The surface covered by this binder is a patch on 2-dehydro-3-deoxy-phosphogluconate aldolase from Treponema, formed by the side of one helix, the end of another and the loops that follow them. Acidic side chains lie there beside a small hydrophobic area. The binder is a 63-residue minibinder that lays two helices across the patch. All structures and binding outcomes here are computational predictions, not experimental measurements.

Target sequence: MFETTAEKMAQVGVIPVITVKDVDSTLETAAKAIEKGIGAVEITFRTNDGNPGYRMIAETIKKVRENFPGLMVGAGTVINAELAEMAKDAGAEFIVSPGLNPSTVEWCIDNKMPVFPGVATPSEVELALSYGLTHLKFFPAEALGGIKMLKALSGPFPQIKFMPTGGINEENYVAYRELKNVFCVGGSWVLN

Starting binder: SKYEHYTKEERKEMIERLEETIEQLEATVERFENDGNAKKHRNVIKAIKRAIKALRKRIEELR

The predicted pose of the binder on its target:
């Protein structure tokens, strides 16, 4: 399910994760992604005690879409269905969550919104499979054993491709991308 | 080379997509510069102009 969006993400290969400060600084960062030849970004709903607020993050997604129509924009840190709806209304083209919340995943499926939930364990992978999902975020990648863990997961789950995120940087991202069960990587280092 | 394994037809399609992106970016710069807010958006405009320059260089590498 959602293989077409996952293939577009795989063509991008390395997806920058952007924390919003304000609209203009996010537009600058999106332009930097385009400068580097990067065709997609993930704008997170991460907030620090309501700053920035969720409505401003949604407005930022909308503004990036309006000013850079060729850039694929996903929403990250989407931890519930309410945020998934806000992201969809803002024009997000895919949803990324740090974990697997069934209500969020079900909402995304029901609303034809591509979703890539985060998993850390075989049980979470099995739950994602029960929804028909074959492309999953692996988070937090380095803390969970990184490449060694991803290789171990390939045996019982040959049908799954992962997007590792967390602790990935300029020094290790190539090794992750070389794995047969990795379709792209995510991280904040890309545009720094 | 980075583009060595692409066919001539593939490289032509890549160039066309880059040219379309540059046109969109140029239109965005024009809107920011012409609507009276150019000073407010100075850093965004500068970042977009750098992106345009990088994309033009990439087109030359693909030819």
């Amino acid at each position: 399910m959602f293989e077409t969006t996952a293939e577009k993400m795989a063509q991008v290969g390395v997806i920058p994760v952007i924390t919003v400060k304000d609209v203009d600084s996010t537009l600058e960062t999106a332009a930097k992604a385009i400068e580097k030849g990067i065709g997609a970004v993930e704008i997170t709903f991460r907030t620090n005690d309501g700053n920035p607020g969720y409505r401003m993050i949604a407005e930022t997604i909308k503004k990036v879409r309006e000013n850079f129509p060729g850039l694929m924009v996903g929403a990250g840190t989407v931890i519930n269905a309410e945020l998934a709806e806000m992201a969809k209304d803002a024009g997000a083209e895919f949803i990324v969550s740090p974990g697997l919340n069934p209500s969020t995943v079900e909402w995304c499926i029901d609303n034809k919104m591509p979703v890539f939930p985060g998993v850390a364990t075989p049980s979470e992978v099995e739950l994602a499979l029960s929804y028909g999902l074959t492309h999953l975020k692996f988070f937090p990648a380095e803390a969970l054993g990184g490449i060694k863990m991803l290789k171990a997961l390939s045996g019982p789950f040959p049908q799954i491709k992962f997007m590792p995120t967390g602790g990935i940087n300029e020094e290790n991202y190539v090794a992750y991308r070389e794995l047969k069960n990795v379709f792209c990587v995510g991280g904040s280092w890309v545009l720094n | 080379s980075k583009y060595e394994h692409y066919t001539k037809e593939e490289r032509k399609e890549m160039i066309e997509r880059l040219e379309e992106t540059i046109e969109q970016l140029e239109a965005t710069v024009e809107r920011f510069e012409n609507d009276g807010n150019a000073k407010k958006h100075r850093n965004v405009i500068k970042a977009i102009k750098r992106a345009i320059k990088a994309l033009r260089k990439r087109i030359e590498e693909l030819r």

In the starting model, binder helix 1 lies against target N67, F68 and P69 and reaches I34, while helix 2 runs along the target helix from D24 to E35. Each step makes one swap in the binder and compares it with the baseline, the best design so far.

Step 1 is A51→N, in helix 2, where the alanine rests against target I34 and E35. The variant scores far below the baseline. The model can no longer place the binder with confidence, probably because a larger, polar side chain does not fit where a methyl group meets the target helix.

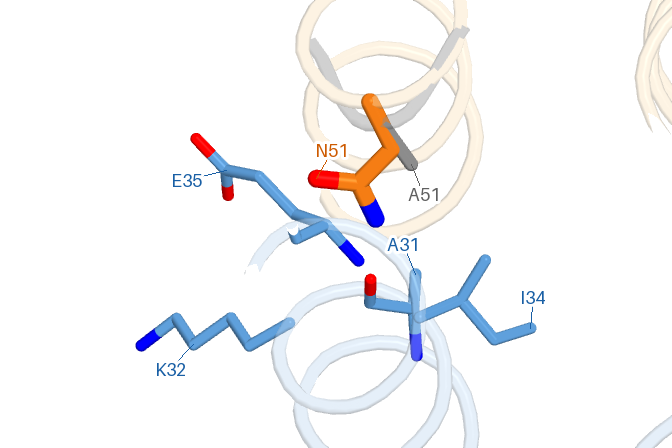
A51→N laid onto the earlier pose near target A31, K32, I34 and E35, with the old side chain gray, the new one orange and target residues blue. Dashes in these pictures mark polar contacts in a single prediction; the text follows the consensus of the predictions, so the two can differ.

Step 2, R50→E, changes the neighboring arginine, which only grazes target E35. The calculation strongly disfavors it, and no reliable binding arrangement emerges. Reversing the charge beside a glutamate likely turns attraction into repulsion.

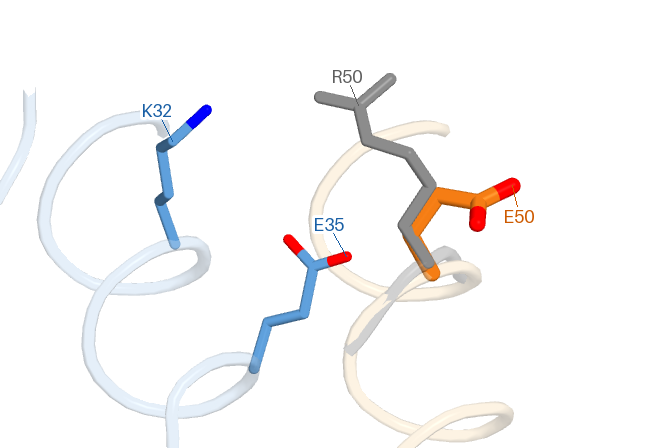
R50→E with target K32 and E35.

In step 3, E19→Q replaces a helix 1 glutamate that has no lasting contact with the target. This swap scores above the baseline and is carried forward. The glutamine makes no steady contact either, so the contacts do not explain the gain. Removing a negative charge may help against an acidic patch, even from a distance.

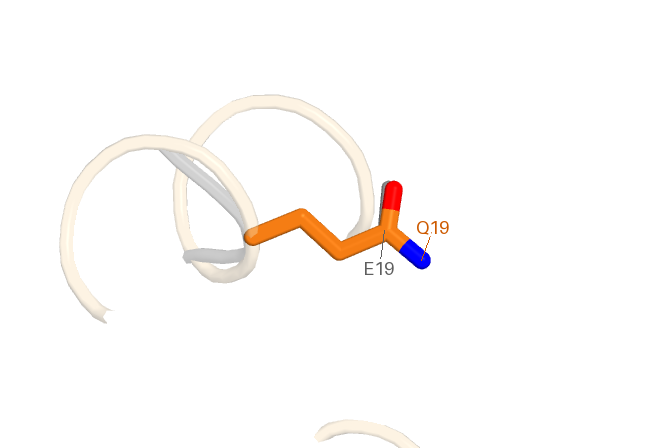
E19→Q, with no target residue near enough to draw.

Step 4 tries L55→I in helix 2, where the leucine brushes target I34. The result falls below the baseline, which now includes Q19. Isoleucine brushes I34 in the same way. It branches close to the backbone and suits a helix less well than leucine, which may be the cost.

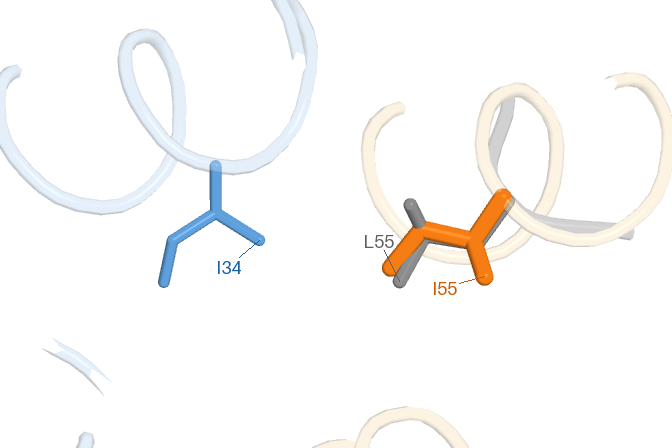
L55→I beside target I34.

Step 5, N43→Q, lengthens a helix 2 side chain that lies against target E28. It is heavily disfavored by the calculation. Glutamine keeps both the amide group and the contact with E28, so the interface offers no clear reason for so large a drop.

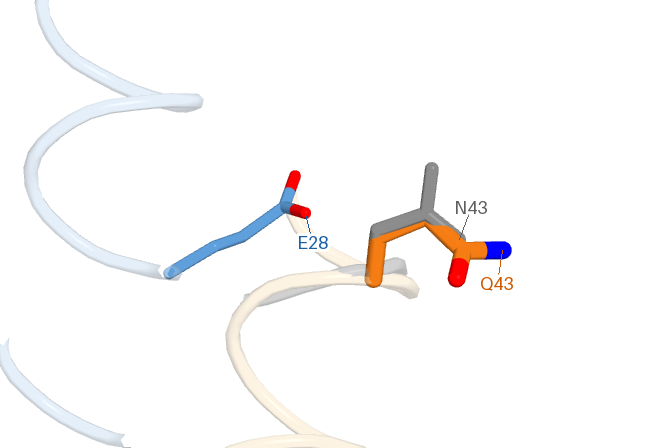
N43→Q beside target E28.

Step 6 is R50→D, again replacing the arginine at the edge of target E35. It scores far below the baseline. The aspartate puts its negative charge close to that of E35, and binder V44 loses its packing against target E28. Repulsion may be disturbing the helix some way from the swap itself.

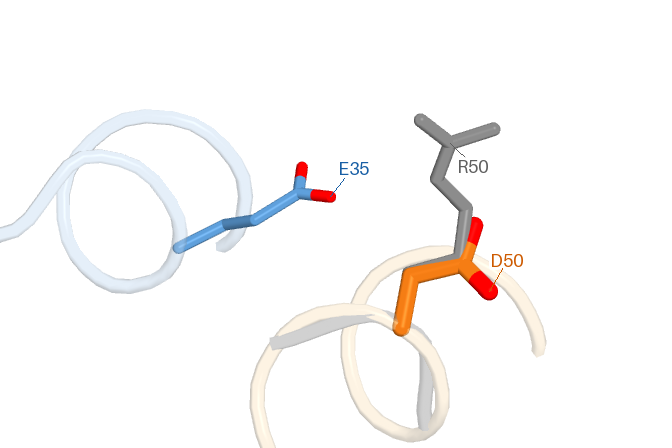
R50→D beside target E35.

In step 7, I48→T alters the helix 2 isoleucine that sits against target F68. The calculation disfavors the change. Threonine makes only glancing contact with target A31 and F68. Being smaller and partly polar, it probably covers the aromatic ring less well.

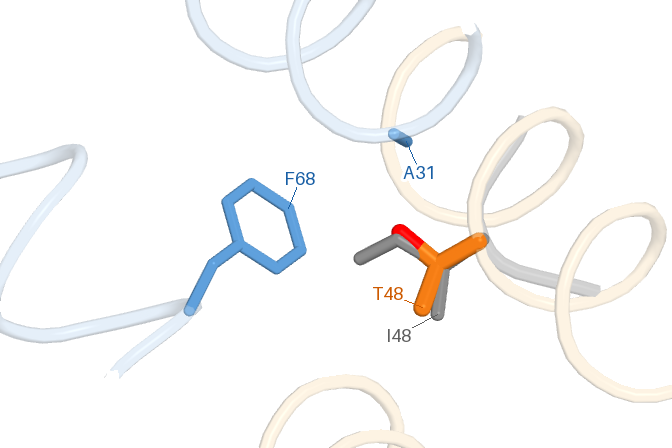
I48→T with target A31 and F68.

Step 8, N43→P, returns to the asparagine against target E28. The variant lands far below the baseline, and its position on the target becomes uncertain. Proline lacks the backbone NH used in helical hydrogen bonds, so it may distort helix 2 just ahead of V44, which meets target D24, L27 and E28.

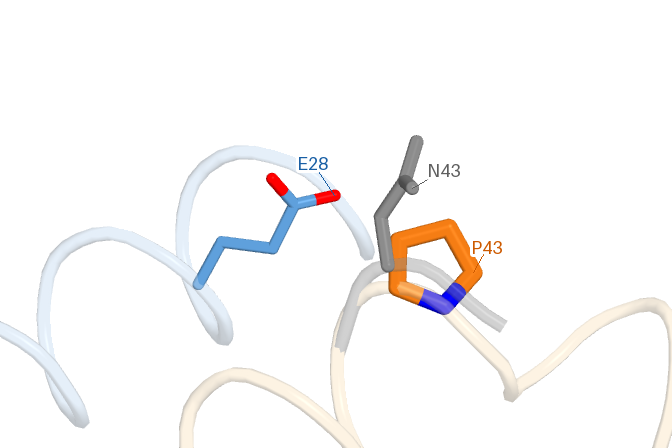
N43→P beside target E28.

Step 9 makes R58→E, late in helix 2, where the arginine donates a hydrogen bond to the backbone of target E35. This is strongly disfavored, and the model finds no dependable placement. Carbonyls at the end of a helix welcome a positively charged donor. Glutamate cannot donate that bond and is likely repelled as well.

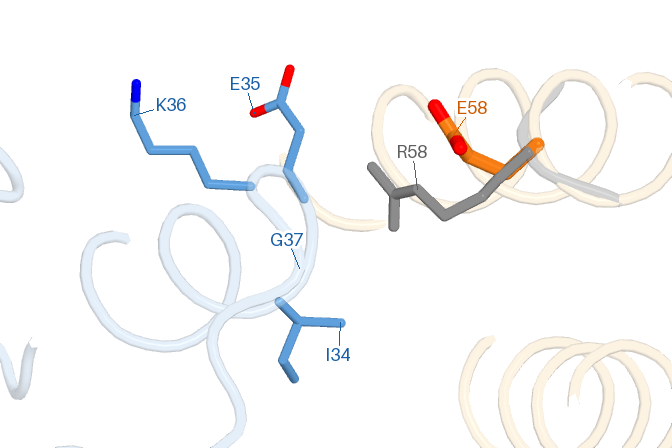
R58→E laid onto the earlier pose near target I34, E35, K36 and G37.

Step 10, F32→Y, adds a hydroxyl to the helix 1 ring that leans on target N67. It scores below the baseline. Tyrosine forms a hydrogen bond to N67 in place of the earlier packing, an exchange that apparently does not pay. A polar group must give up water to make such a bond, and the enlarged ring may also fit less comfortably.

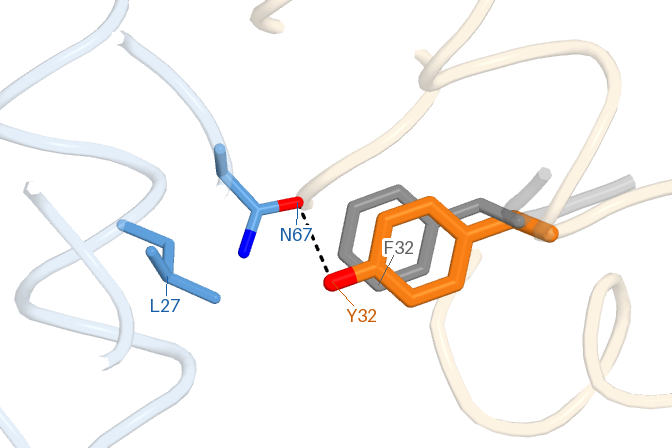
F32→Y with target L27 and N67.

Step 11 is R50→N, putting a neutral amide in place of the arginine that skims target E35. The calculation disfavors it by a wide margin. Asparagine still skims E35 and brings no negative charge, so repulsion cannot explain all the results here. The common thread appears to be loss of the long, positive, helix-friendly arginine.

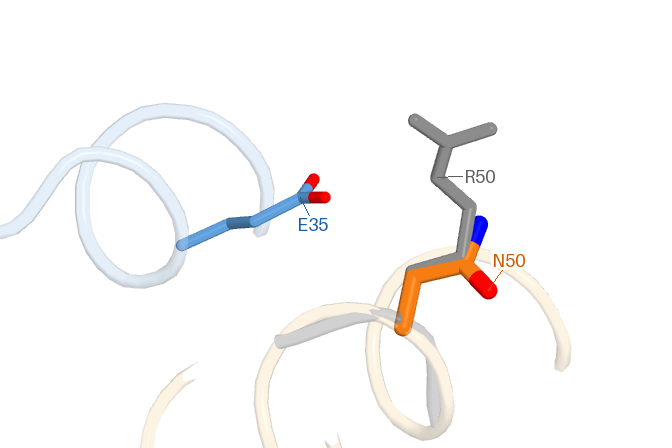
R50→N beside target E35.

In step 12, F32→W changes the ring against target N67 to an indole. It scores far below the baseline, with no trustworthy model of the complex. Together with the tyrosine result, this suggests little room for anything larger than phenylalanine.

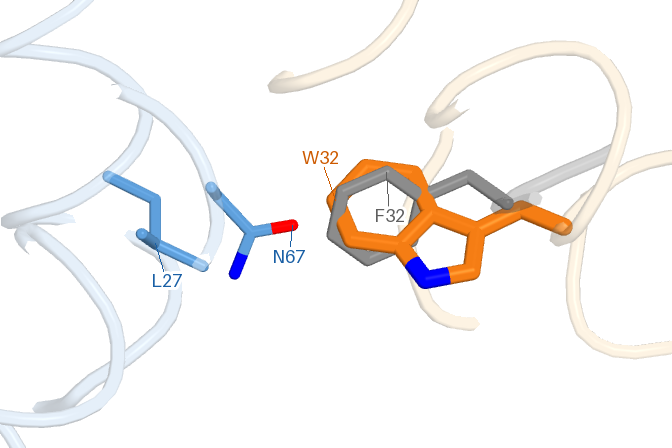
F32→W with target L27 and N67.

Step 13 tries A51→R, at the alanine that lies against target E35 in the current baseline. The swap is sharply disfavored, and the binder has no well-defined placement. Although arginine complements the charge of E35, its bulk probably keeps the helices apart, as was inferred for asparagine.

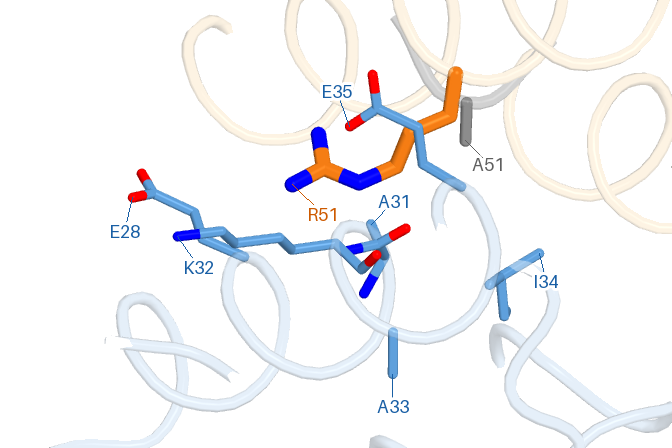
A51→R with target E28, A31, K32, A33, I34 and E35.

Step 14, T21→Q, replaces a helix 1 threonine in light contact with target I34. The calculation strongly favors it, and the design with both Q19 and Q21 becomes the baseline. Contact with I34 remains light, so no new interaction accounts for the gain. Glutamine suits a helix better than the branched threonine and may steady helix 1.

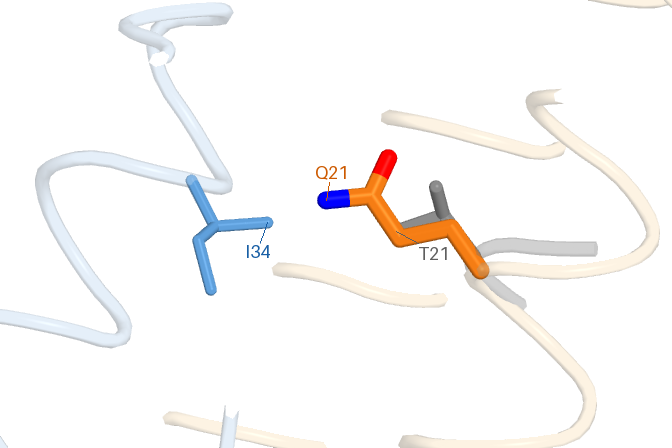
T21→Q beside target I34.

Step 15 is L55→D, at the leucine on the fringe of target I34. It scores about level with the baseline and is not kept. Aspartate makes the same faint contact, while binder R50 now packs against target E35. Position 55 therefore seems not to need a hydrophobic side chain. Aspartate is also a poor helix former, so helix preference alone does not explain the earlier isoleucine result; the branched shape may matter more.

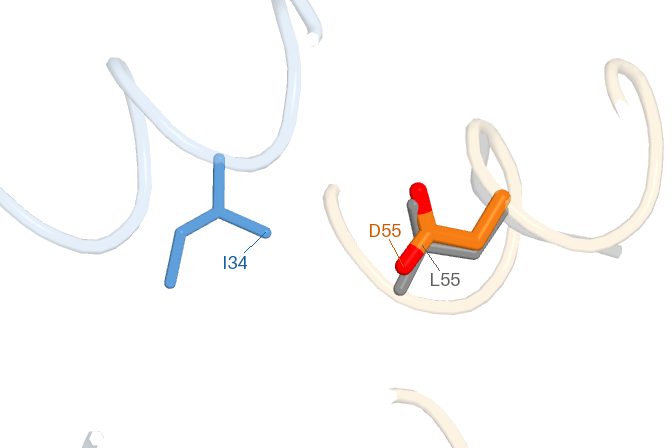
L55→D beside target I34.

In step 16, A54→G removes the helix 2 methyl group that rests on target E35. The variant scores far below the baseline. Glycine has no steady target contact, and although binder L55 now packs against target I34, this does not compensate. Lost packing and a more flexible helix are both plausible causes.

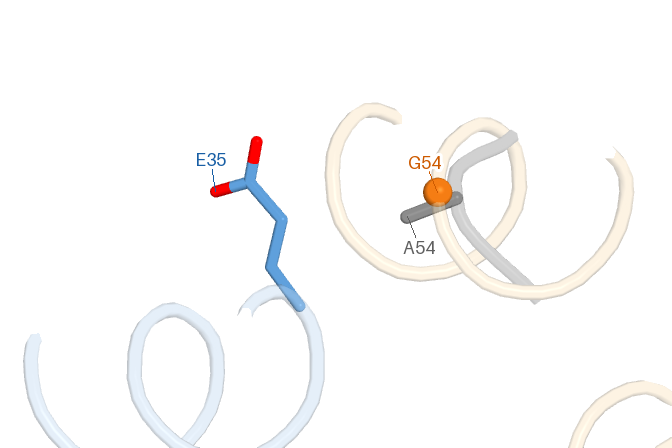
A54→G beside target E35.

Step 17, N43→K, places a positive charge where the asparagine meets target E28. The calculation is essentially indifferent, and the baseline stays. Lysine packs against E28 without forming a salt bridge, while binder A47 loses its contact with that residue. Since lysine is tolerated, length alone cannot explain the glutamine result, though a favorable charge might offset a poorer fit.

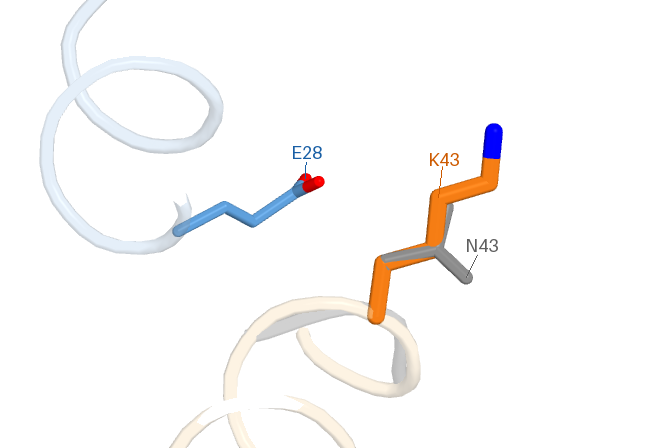
N43→K beside target E28.

The best design overall is the one from step 14, carrying E19→Q and T21→Q. It scores far above the starting binder, and its interface is predicted with confidence.

Final binder: SKYEHYTKEERKEMIERLQEQIEQLEATVERFENDGNAKKHRNVIKAIKRAIKALRKRIEELR

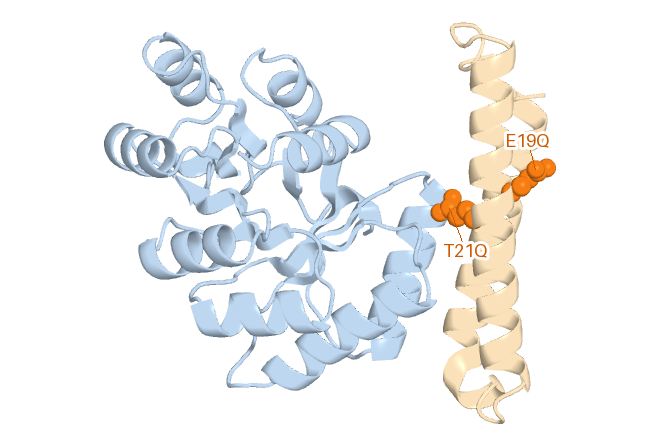
The final complex, with the target pale blue, the binder pale orange and the side chains that differ from the start shown as orange spheres.

The final model retains the starting interface, with binder A47 also packing against target E28 and binder R50 forming a salt bridge with target E35. Neither retained swap makes a firm contact itself, so their benefit is probably indirect.

Around target E35, the predictions favor long, positive side chains on the flanks and small ones at the closest approach: binder R50 for the carboxylate, R58 for the backbone, and alanines at 51 and 54. Target I34 and F68 are covered by hydrophobic binder L25, with I48 also on F68. Near target N67, phenylalanine is the preferred ring at binder position 32, and asparagine or lysine serves at 43 against target E28. The remaining contacts were not varied: binder Q24 on target P69, T28 and H41 hydrogen bonding to the N67 backbone and D24 respectively, and V44 on D24, L27 and E28.

The predictions also favor glutamine at binder positions 19 and 21. They argue against acidic residues at 50 or 58, asparagine at 50, added bulk at 32 or 51, threonine at 48, glutamine or proline at 43, glycine at 54 and isoleucine at 55.